Antibody Fv variants against a Rhizobiaceae phosphatase-like domain protein

The target is the beta-lactamase hydrolase-like protein phosphatase-like domain-containing protein from Rhizobiaceae: MSIRSIDPSFHVTGQIKPQELQAIAELGFKAVVCMRPDKEGFFQPAFDEIANSAREVGLDAHYLPVVPGSISFDQARELKAIISRQSGPILAYCASGQRCAAAYDLAKRVP

The starting Fv, with its heavy (H:) and light (L:) chains each numbered sequentially, is: VH: QVQLVQSGAEVKKPGASVKVSCKAFGYTLVIYNIHWVRQAPGQGLEWVGWIRPIDGETNYAQKFQGRVTMTRDTSISTAYMELSRLRSDDTAVYYCARLDEDDTSLDIWGQGTMVTVSS VL: DIQMTQSPSSVSASVGDRVTIACRASESVVYALNWYQQRPGKAPQLLIYAADDLQSGVPSRFSGSGSGTDFTLTINSLQPEDFATYYCQQDLYYPYTFGGGTKLEIK

Modelled complex:
Amino acid sequence: MSIRSIDPSFHVTGQIKPQELQAIAELGFKAVVCMRPDKEGFFQPAFDEIANSAREVGLDAHYLPVVPGSISFDQARELKAIISRQSGPILAYCASGQRCAAAYDLAKRVP
Amino acid sequence: QVQLVQSGAEVKKPGASVKVSCKAFGYTLVIYNIHWVRQAPGQGLEWVGWIRPIDGETNYAQKFQGRVTMTRDTSISTAYMELSRLRSDDTAVYYCARLDEDDTSLDIWGQGTMVTVSS
Amino acid sequence: DIQMTQSPSSVSASVGDRVTIACRASESVVYALNWYQQRPGKAPQLLIYAADDLQSGVPSRFSGSGSGTDFTLTINSLQPEDFATYYCQQDLYYPYTFGGGTKLEIK
């Protein structure tokens, strides 16, 4: 798992696996945000599998799917709301983390 | 051993259609999206679109919408791109390429298929 | 559509030289920027993804840098096999778009 830090509160990565949630919690993240629509990749775990594993280790899990090339103001606003509710850093993921970084960039520009 | 092997060169007249095949070896076709990219002689690269082989969903660049159709036959591990109403400026090498899910990059390319459109 | 502008369009260099190639996106692509090498008559080959990550099997003399709109490919200590055309490509927004290419020729 290769994590890219955008800033202290927001980090991005590619697809995560249920068994990685313990390590994610140990790194100090407070929530994971899935920005990858279910069934986008053949080996992609369903969001429900990630959410179940997150619950077991005390992490919040949010589903905010973004289709490549289709990042909207509504999605960016939702991401901003998720971030504002957390007491610590968030790890967002999609296939590679690139959509997450773009959504965050847009989120910084919405009210 | 992972490779994409494309069908042979085609010569077509304006107004015709061409269908290029792209057969996957060494991996299971449905695992990765297949993108199509073309290159006119002496020119740069132009993205045409992609197909998701597991369910057949597609996404086409606006420029090709209405003229391109991407399909697949998973039983023979083959993706296809068909371009209709050919014009002379469709003369190009057409590549298929596999999208690597882990880094979202086109990591394996077919050898290319030259399509020549001339009267 | 995101316009990708490469400079220079061609460069002449000698074996052992250091070469840099620039790529500029018309809008921010954050780090969604790939570099490809294309030898004459061959398909493109991926060199660098995510702006600065080296593809497996690519020599360490290749490196990428940049984020947002401005990106650079650097080749340290040019080798004879590096004479090819290089393309940048963004993959954040559809349609994926490529730079116009930089042809690297032997001096």

All structures and binding changes here come from a computational model assessing predicted interfaces, and none is measured.

Applied to the starting Fv, our first baseline, L:A32S + L:D52S is predicted to be neutral for binding. In CDR-L1, L:Ala32 rests against target Gln98, while L:Asp52 in CDR-L2 forms a salt bridge with target Arg4. The variant has no reliable pose, but serine cannot keep that charge pair, so the bridge may be dispensable. Neither change is kept.

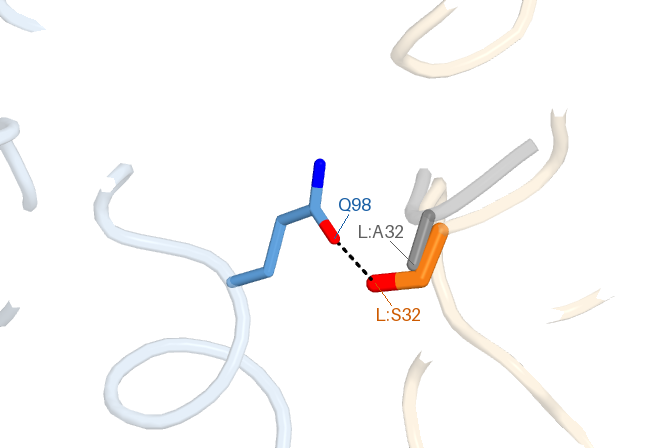
L:A32S beside target Gln98, with the old side chain gray, the new one orange and the target blue. Dashes in these pictures mark polar contacts in a single prediction; the text follows the consensus of the predictions, so the two can differ.

H:T104P is expected to weaken binding. In CDR-H3, H:Thr104 lies against target Ser96 and hydrogen-bonds to it and to Gln98. Proline has neither a hydroxyl nor a backbone NH, and it constrains the loop. Any of these could matter, though its placement is uncertain. Threonine stays.

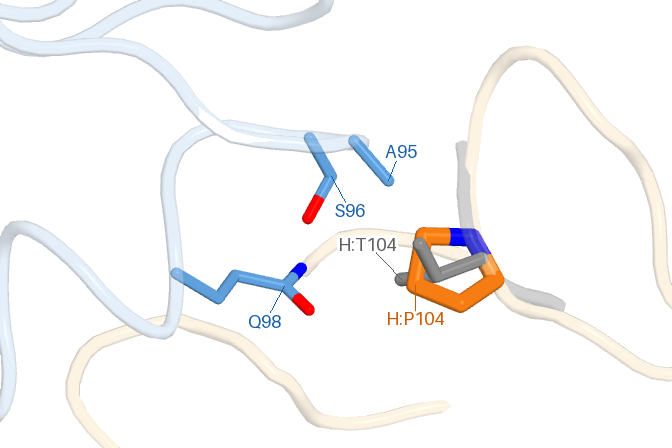
H:T104P with target Ala95, Ser96 and Gln98.

The L:Y94W change seems to hurt predicted binding. L:Tyr94 in CDR-L3 leans on target Pro68, a familiar pairing of aromatic and proline rings. Tryptophan is not placed with confidence, but its larger ring may fit this target loop less well. The baseline stands.

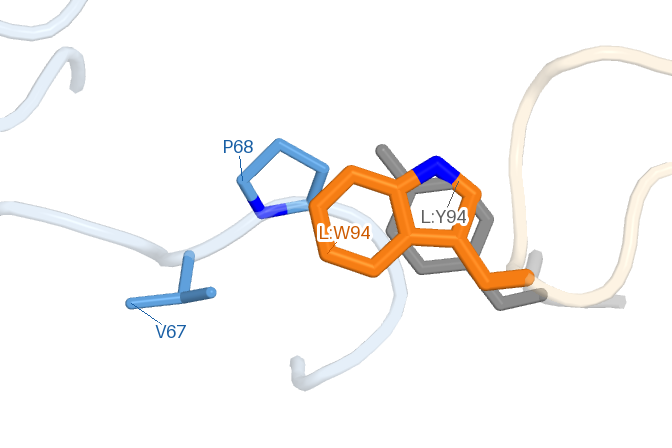
L:Y94W with target Val67 and Pro68.

With H:D103L, computed binding deteriorates relative to the baseline. H:Asp103 in CDR-H3 only grazes target Ser96 and Gln98, and the leucine pose is unresolved, so the contacts explain little. A hydrophobic side chain may be unwelcome in these polar surroundings, and the aspartate is retained.

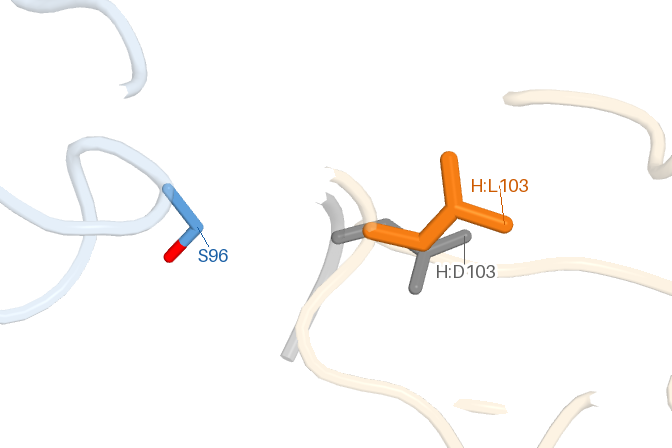
H:D103L with target Ser96.

In CDR-H1, H:V30I is predicted to be neutral. H:Val30 sits against Phe42 in a target loop. Isoleucine offers similar branched, hydrophobic chemistry and could plausibly do the same job, although the model gives no firm geometry for it. Valine remains.

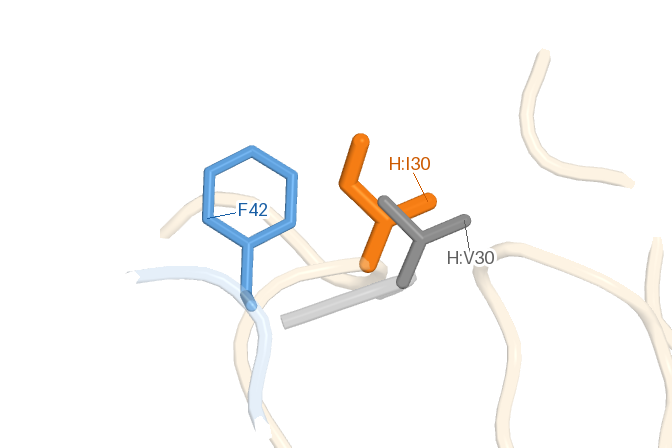
H:V30I with target Phe42.

L:Y93L is expected to weaken binding and is set aside. L:Tyr93 in CDR-L3 makes only glancing contact with target Gly69 and Ala102. With no dependable structure for the leucine variant, those contacts leave the loss unexplained.

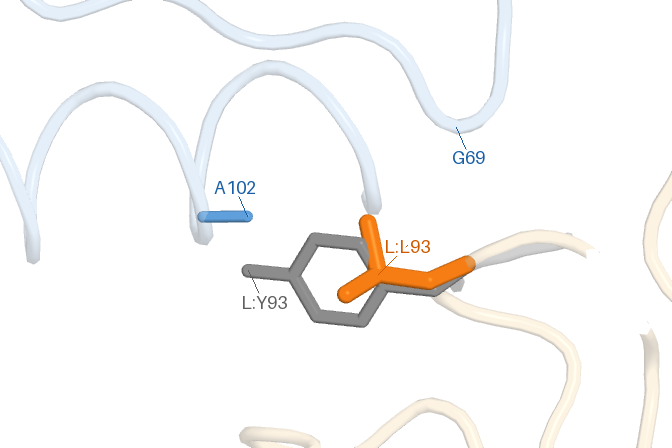
L:Y93L with target Gly69 and Ala102.

The H:D102N + L:Y94D pair seems to hurt in the model and is dropped. H:Asp102 in CDR-H3 scarcely reaches target Ala95 and Ser96, whereas L:Tyr94 packs against target Pro68. Trading that ring for a small carboxylate could cost packing, but the new pose is uncertain and neither change is tested alone.

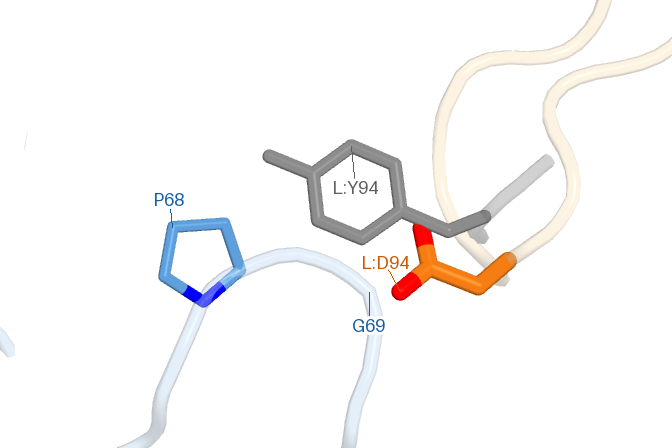
L:Y94D with target Pro68 and Gly69.

For L:A32N, predicted binding falls below the baseline. L:Ala32 sits against Gln98 in a target helix. Serine is tolerated here in the earlier pair, so asparagine may simply be too large, an inference with no trustworthy pose to confirm it. Alanine stays.

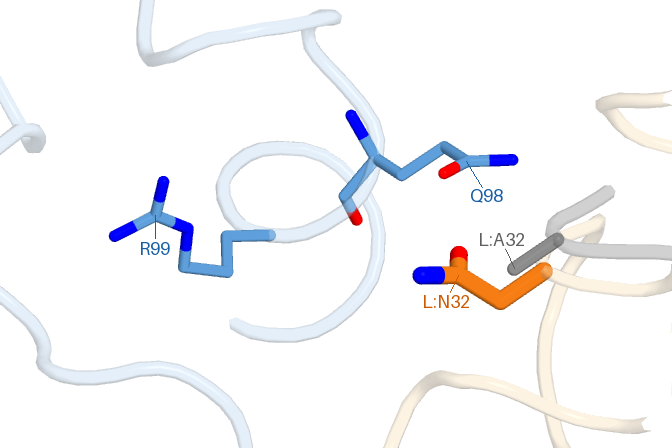
L:A32N with target Gln98 and Arg99.

Applied to this binder, H:E101D is predicted to be detrimental. H:Glu101 in CDR-H3 forms a salt bridge with target Arg36. Aspartate keeps the charge on a shorter side chain, but where it settles is unclear. Negative charge alone is apparently not enough, and glutamate is kept.

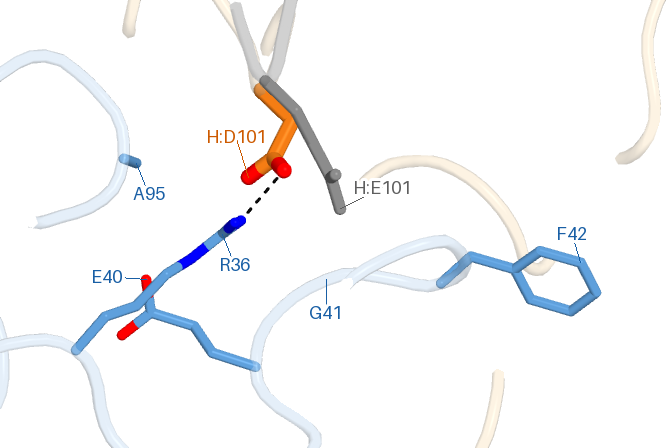
H:E101D with target Arg36, Glu40, Gly41, Phe42 and Ala95.

L:Y31H + L:A32S is expected to weaken binding. L:Tyr31 in CDR-L1 nestles among target Arg4, Val12, Gln98 and Ala101 and hydrogen-bonds to the Gly97 backbone, with L:Ala32 alongside on Gln98. The variant cannot be placed reliably. Because L:A32S also occurs in a neutral pair, suspicion falls on the shorter histidine, though that is not isolated. Neither change is adopted.

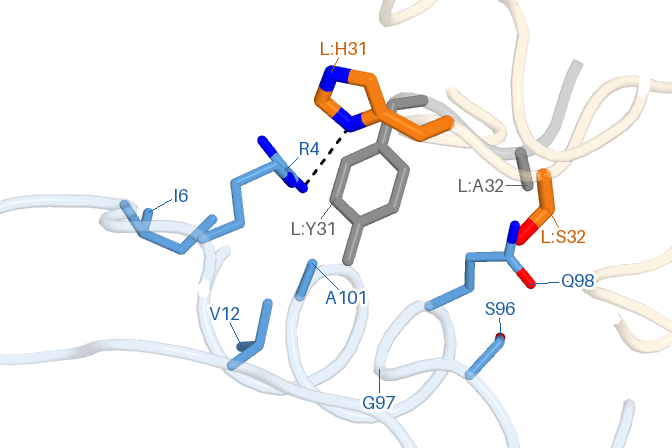
L:Y31H + L:A32S with target Arg4, Ile6, Val12, Ser96, Gly97, Gln98 and Ala101.

The H:I31M + H:D103Y combination seems to hurt modelled binding. H:Ile31 in CDR-H1 presses against target Phe42 and Phe43, and H:Asp103 brushes target Ser96 and Gln98. Flexible methionine might pack less neatly, or tyrosine might crowd a polar site. Their effects cannot be separated, and no convincing pose emerges. The baseline holds.

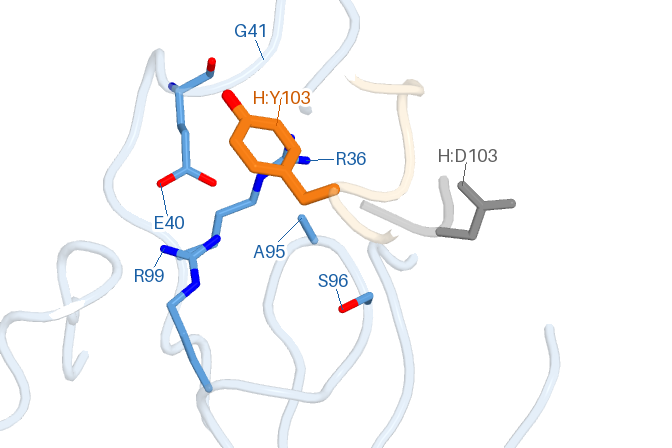
H:D103Y, laid onto the earlier design's pose, with target Arg36, Glu40, Gly41, Ala95, Ser96 and Arg99.

With H:E101K, predicted binding persists about unchanged. Lysine's position is uncertain, but it cannot reproduce the glutamate's salt bridge to target Arg36. Since reversing the charge is tolerated while shortening the side chain is not, length or flexibility may matter more here than the bridge. The change is not carried forward.

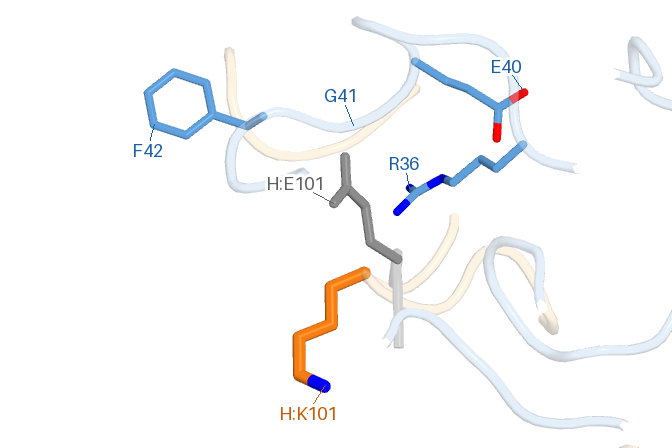
H:E101K with target Arg36, Glu40, Gly41 and Phe42.

In CDR-H2, H:I54R is predicted to be strongly beneficial. H:Ile54 offers only packing against target Phe42. Arginine preserves that contact and adds a hydrogen bond to the backbone of target Lys39. Its long aliphatic stem and hydrogen-donating tip probably suit a loop that presents an aromatic ring beside backbone carbonyls. This variant becomes the baseline.

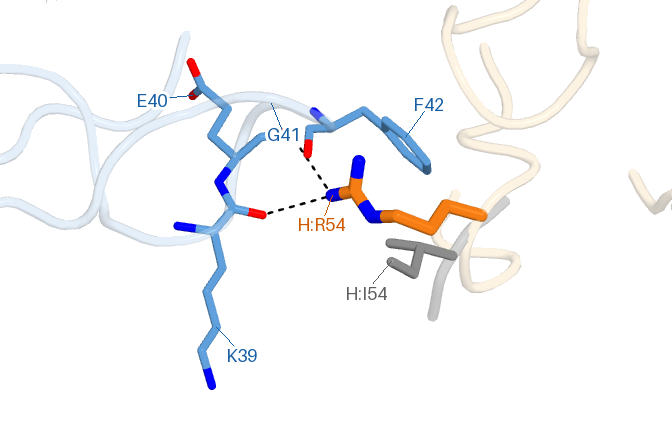
H:I54R with target Lys39, Glu40, Gly41 and Phe42.

L:D91N is expected to improve binding. This CDR-L3 residue only skims target Gln98, whether as aspartate or asparagine, and the contact shifts appear in CDR-H3. H:Asp103 gains packing against target Ala95 but also approaches the like-charged Glu40, while H:Thr104 loses its hydrogen bond to target Gln98. Removing a charge may let the neighboring loops settle differently, though this mixed picture does not clearly explain the gain. L:Asn91 joins H:Arg54 in the baseline.

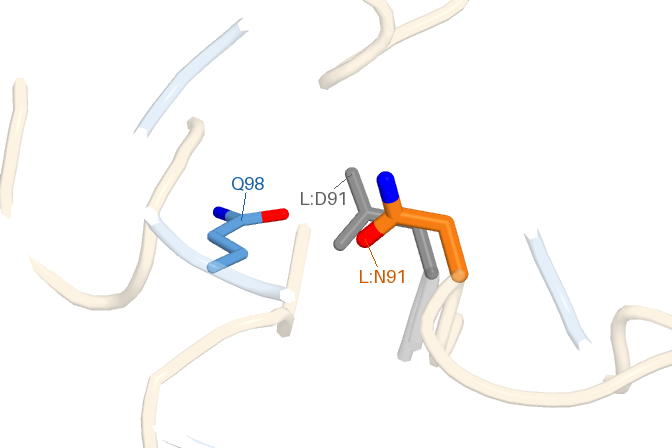
L:D91N with target Gln98.

The H:R54Y + L:Y31E pair seems to hurt computed binding. H:Tyr54 retains the hydrogen bond to the target Lys39 backbone and the Phe42 contact, and also lies against Lys39. L:Glu31 gains a salt bridge to target Arg4 but gives up the tyrosine's packing on Arg4, Gln98 and Ala101 and its bond to the Gly97 backbone. L:Ala32 also comes away from target Gln98. The light-chain losses look the likelier cause, although the pair cannot establish that. Both changes are discarded.

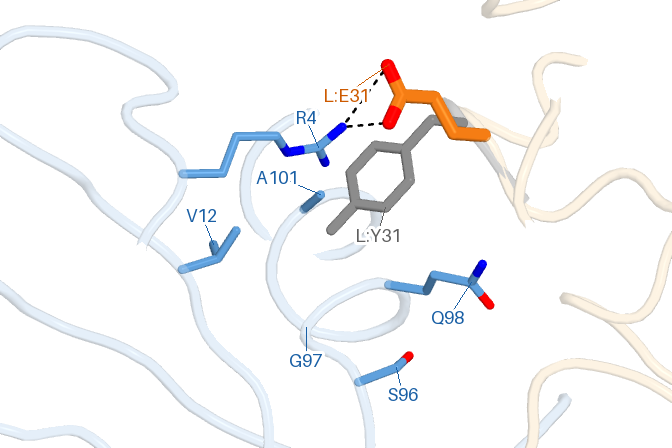
L:Y31E with target Arg4, Val12, Ser96, Gly97, Gln98 and Ala101.

For H:D102E, modelled binding stays about level with the baseline. H:Asp102 hardly meets target Ala95 and Ser96, while the longer glutamate reaches far enough to pack against Ser96. That contact apparently adds little, so the change is not kept.

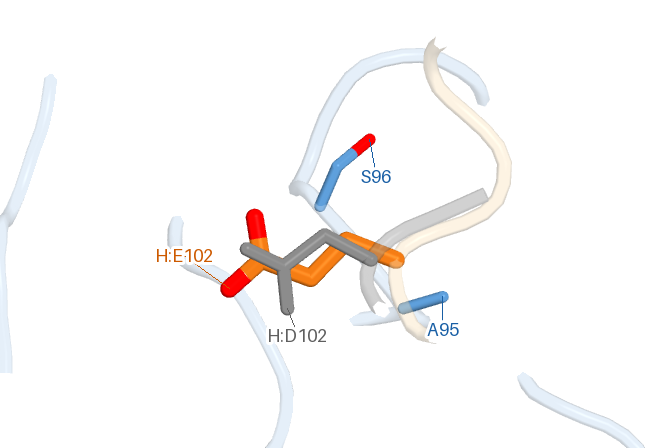
H:D102E with target Ala95 and Ser96.

Applied to the baseline, L:Y31A is predicted to be detrimental. Alanine makes a backbone hydrogen bond with target Gln98, but the ring's packing against target Arg4, Gln98 and Ala101 is gone, as is the bond to Gly97. This single change isolates the position and suggests that the tyrosine side chain itself is valuable. It stays.

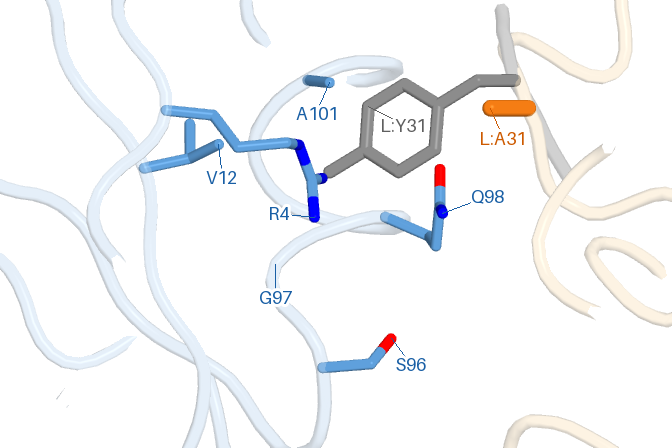
L:Y31A with target Arg4, Val12, Ser96, Gly97, Gln98 and Ala101.

H:D102N + L:Y94H is expected to improve binding. H:Asn102, like the aspartate, only grazes target Ala95 and Ser96. Where L:Tyr94 rests on target Pro68 and Gly69, histidine packs against Gly69 and forms a main-chain hydrogen bond with its backbone. H:Arg54 also gains a bond to the target Glu40 backbone. The smaller ring may let CDR-L3 sit closer. The earlier loss with H:D102N + L:Y94D hints that histidine suits this site better than aspartate, but the baselines differ, and neither change can take sole credit. Both are carried forward.

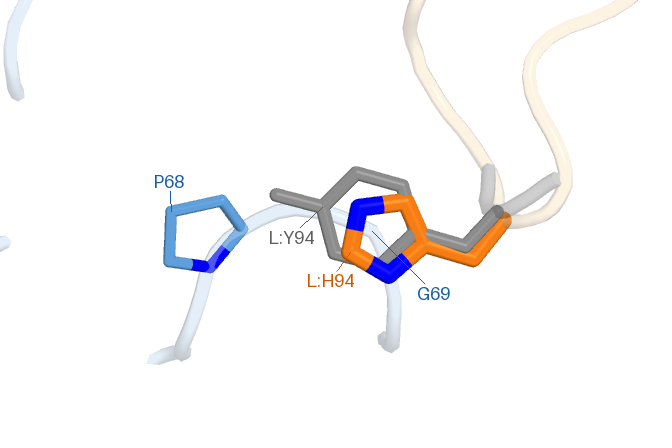
L:Y94H with target Pro68 and Gly69.

The best design overall carries H:I54R + H:D102N + L:D91N + L:Y94H and is predicted to bind far better than the start, with a confidently modelled interface: VH: QVQLVQSGAEVKKPGASVKVSCKAFGYTLVIYNIHWVRQAPGQGLEWVGWIRPRDGETNYAQKFQGRVTMTRDTSISTAYMELSRLRSDDTAVYYCARLDENDTSLDIWGQGTMVTVSS VL: DIQMTQSPSSVSASVGDRVTIACRASESVVYALNWYQQRPGKAPQLLIYAADDLQSGVPSRFSGSGSGTDFTLTINSLQPEDFATYYCQQNLYHPYTFGGGTKLEIK

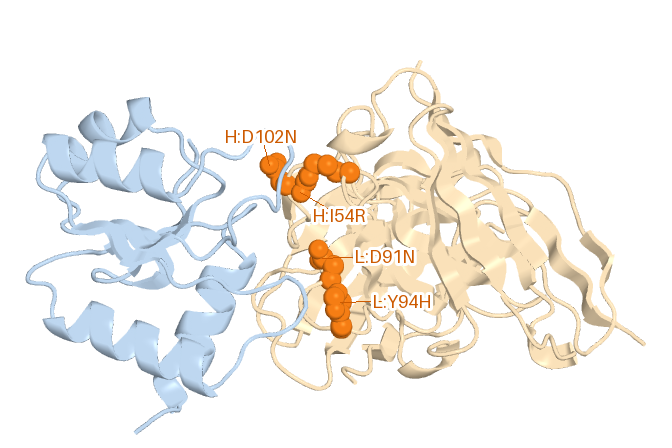
The whole final complex, with the target pale blue, the binder pale orange and the side chains that differ from the start as orange spheres.

The predictions favor a binder that engages three parts of this target. On the loop from Lys39 to Phe43, they favor branched hydrophobic residues at H:30 and H:31 against the phenylalanines, and a long hydrogen-bond donor at H:54. Arginine there gives the largest predicted gain, and in the final model it bonds to the target Lys39 and Glu40 backbones, leaving Phe42 to CDR-H1.

Along the target helix around Gln98, they favor tyrosine at L:31, combining ring packing with hydrogen bonds to the target backbone, and a small residue at L:32. L:Val30 and L:Leu92 add hydrophobic contact around target Ala102. At the target loop from Pro68 to Ile71, they favor L:Tyr93, which ends up against Ile71, and L:His94 against Gly69, the latter in company with H:Asn102. Nearby, they prefer a neutral amide at L:91 and aspartate at H:103, which in the final model forms a salt bridge with target Arg99 despite lying near Glu40.

The predictions argue against shrinking L:Tyr31, leucine at L:93 or H:103, asparagine at L:32, tryptophan at L:94, proline at H:104 and aspartate at H:101. The starting salt bridges to target Arg4 and Arg36 appear expendable, so on the whole the predictions favor close packing and hydrogen bonds to the target's backbone over pairing charges with those arginines.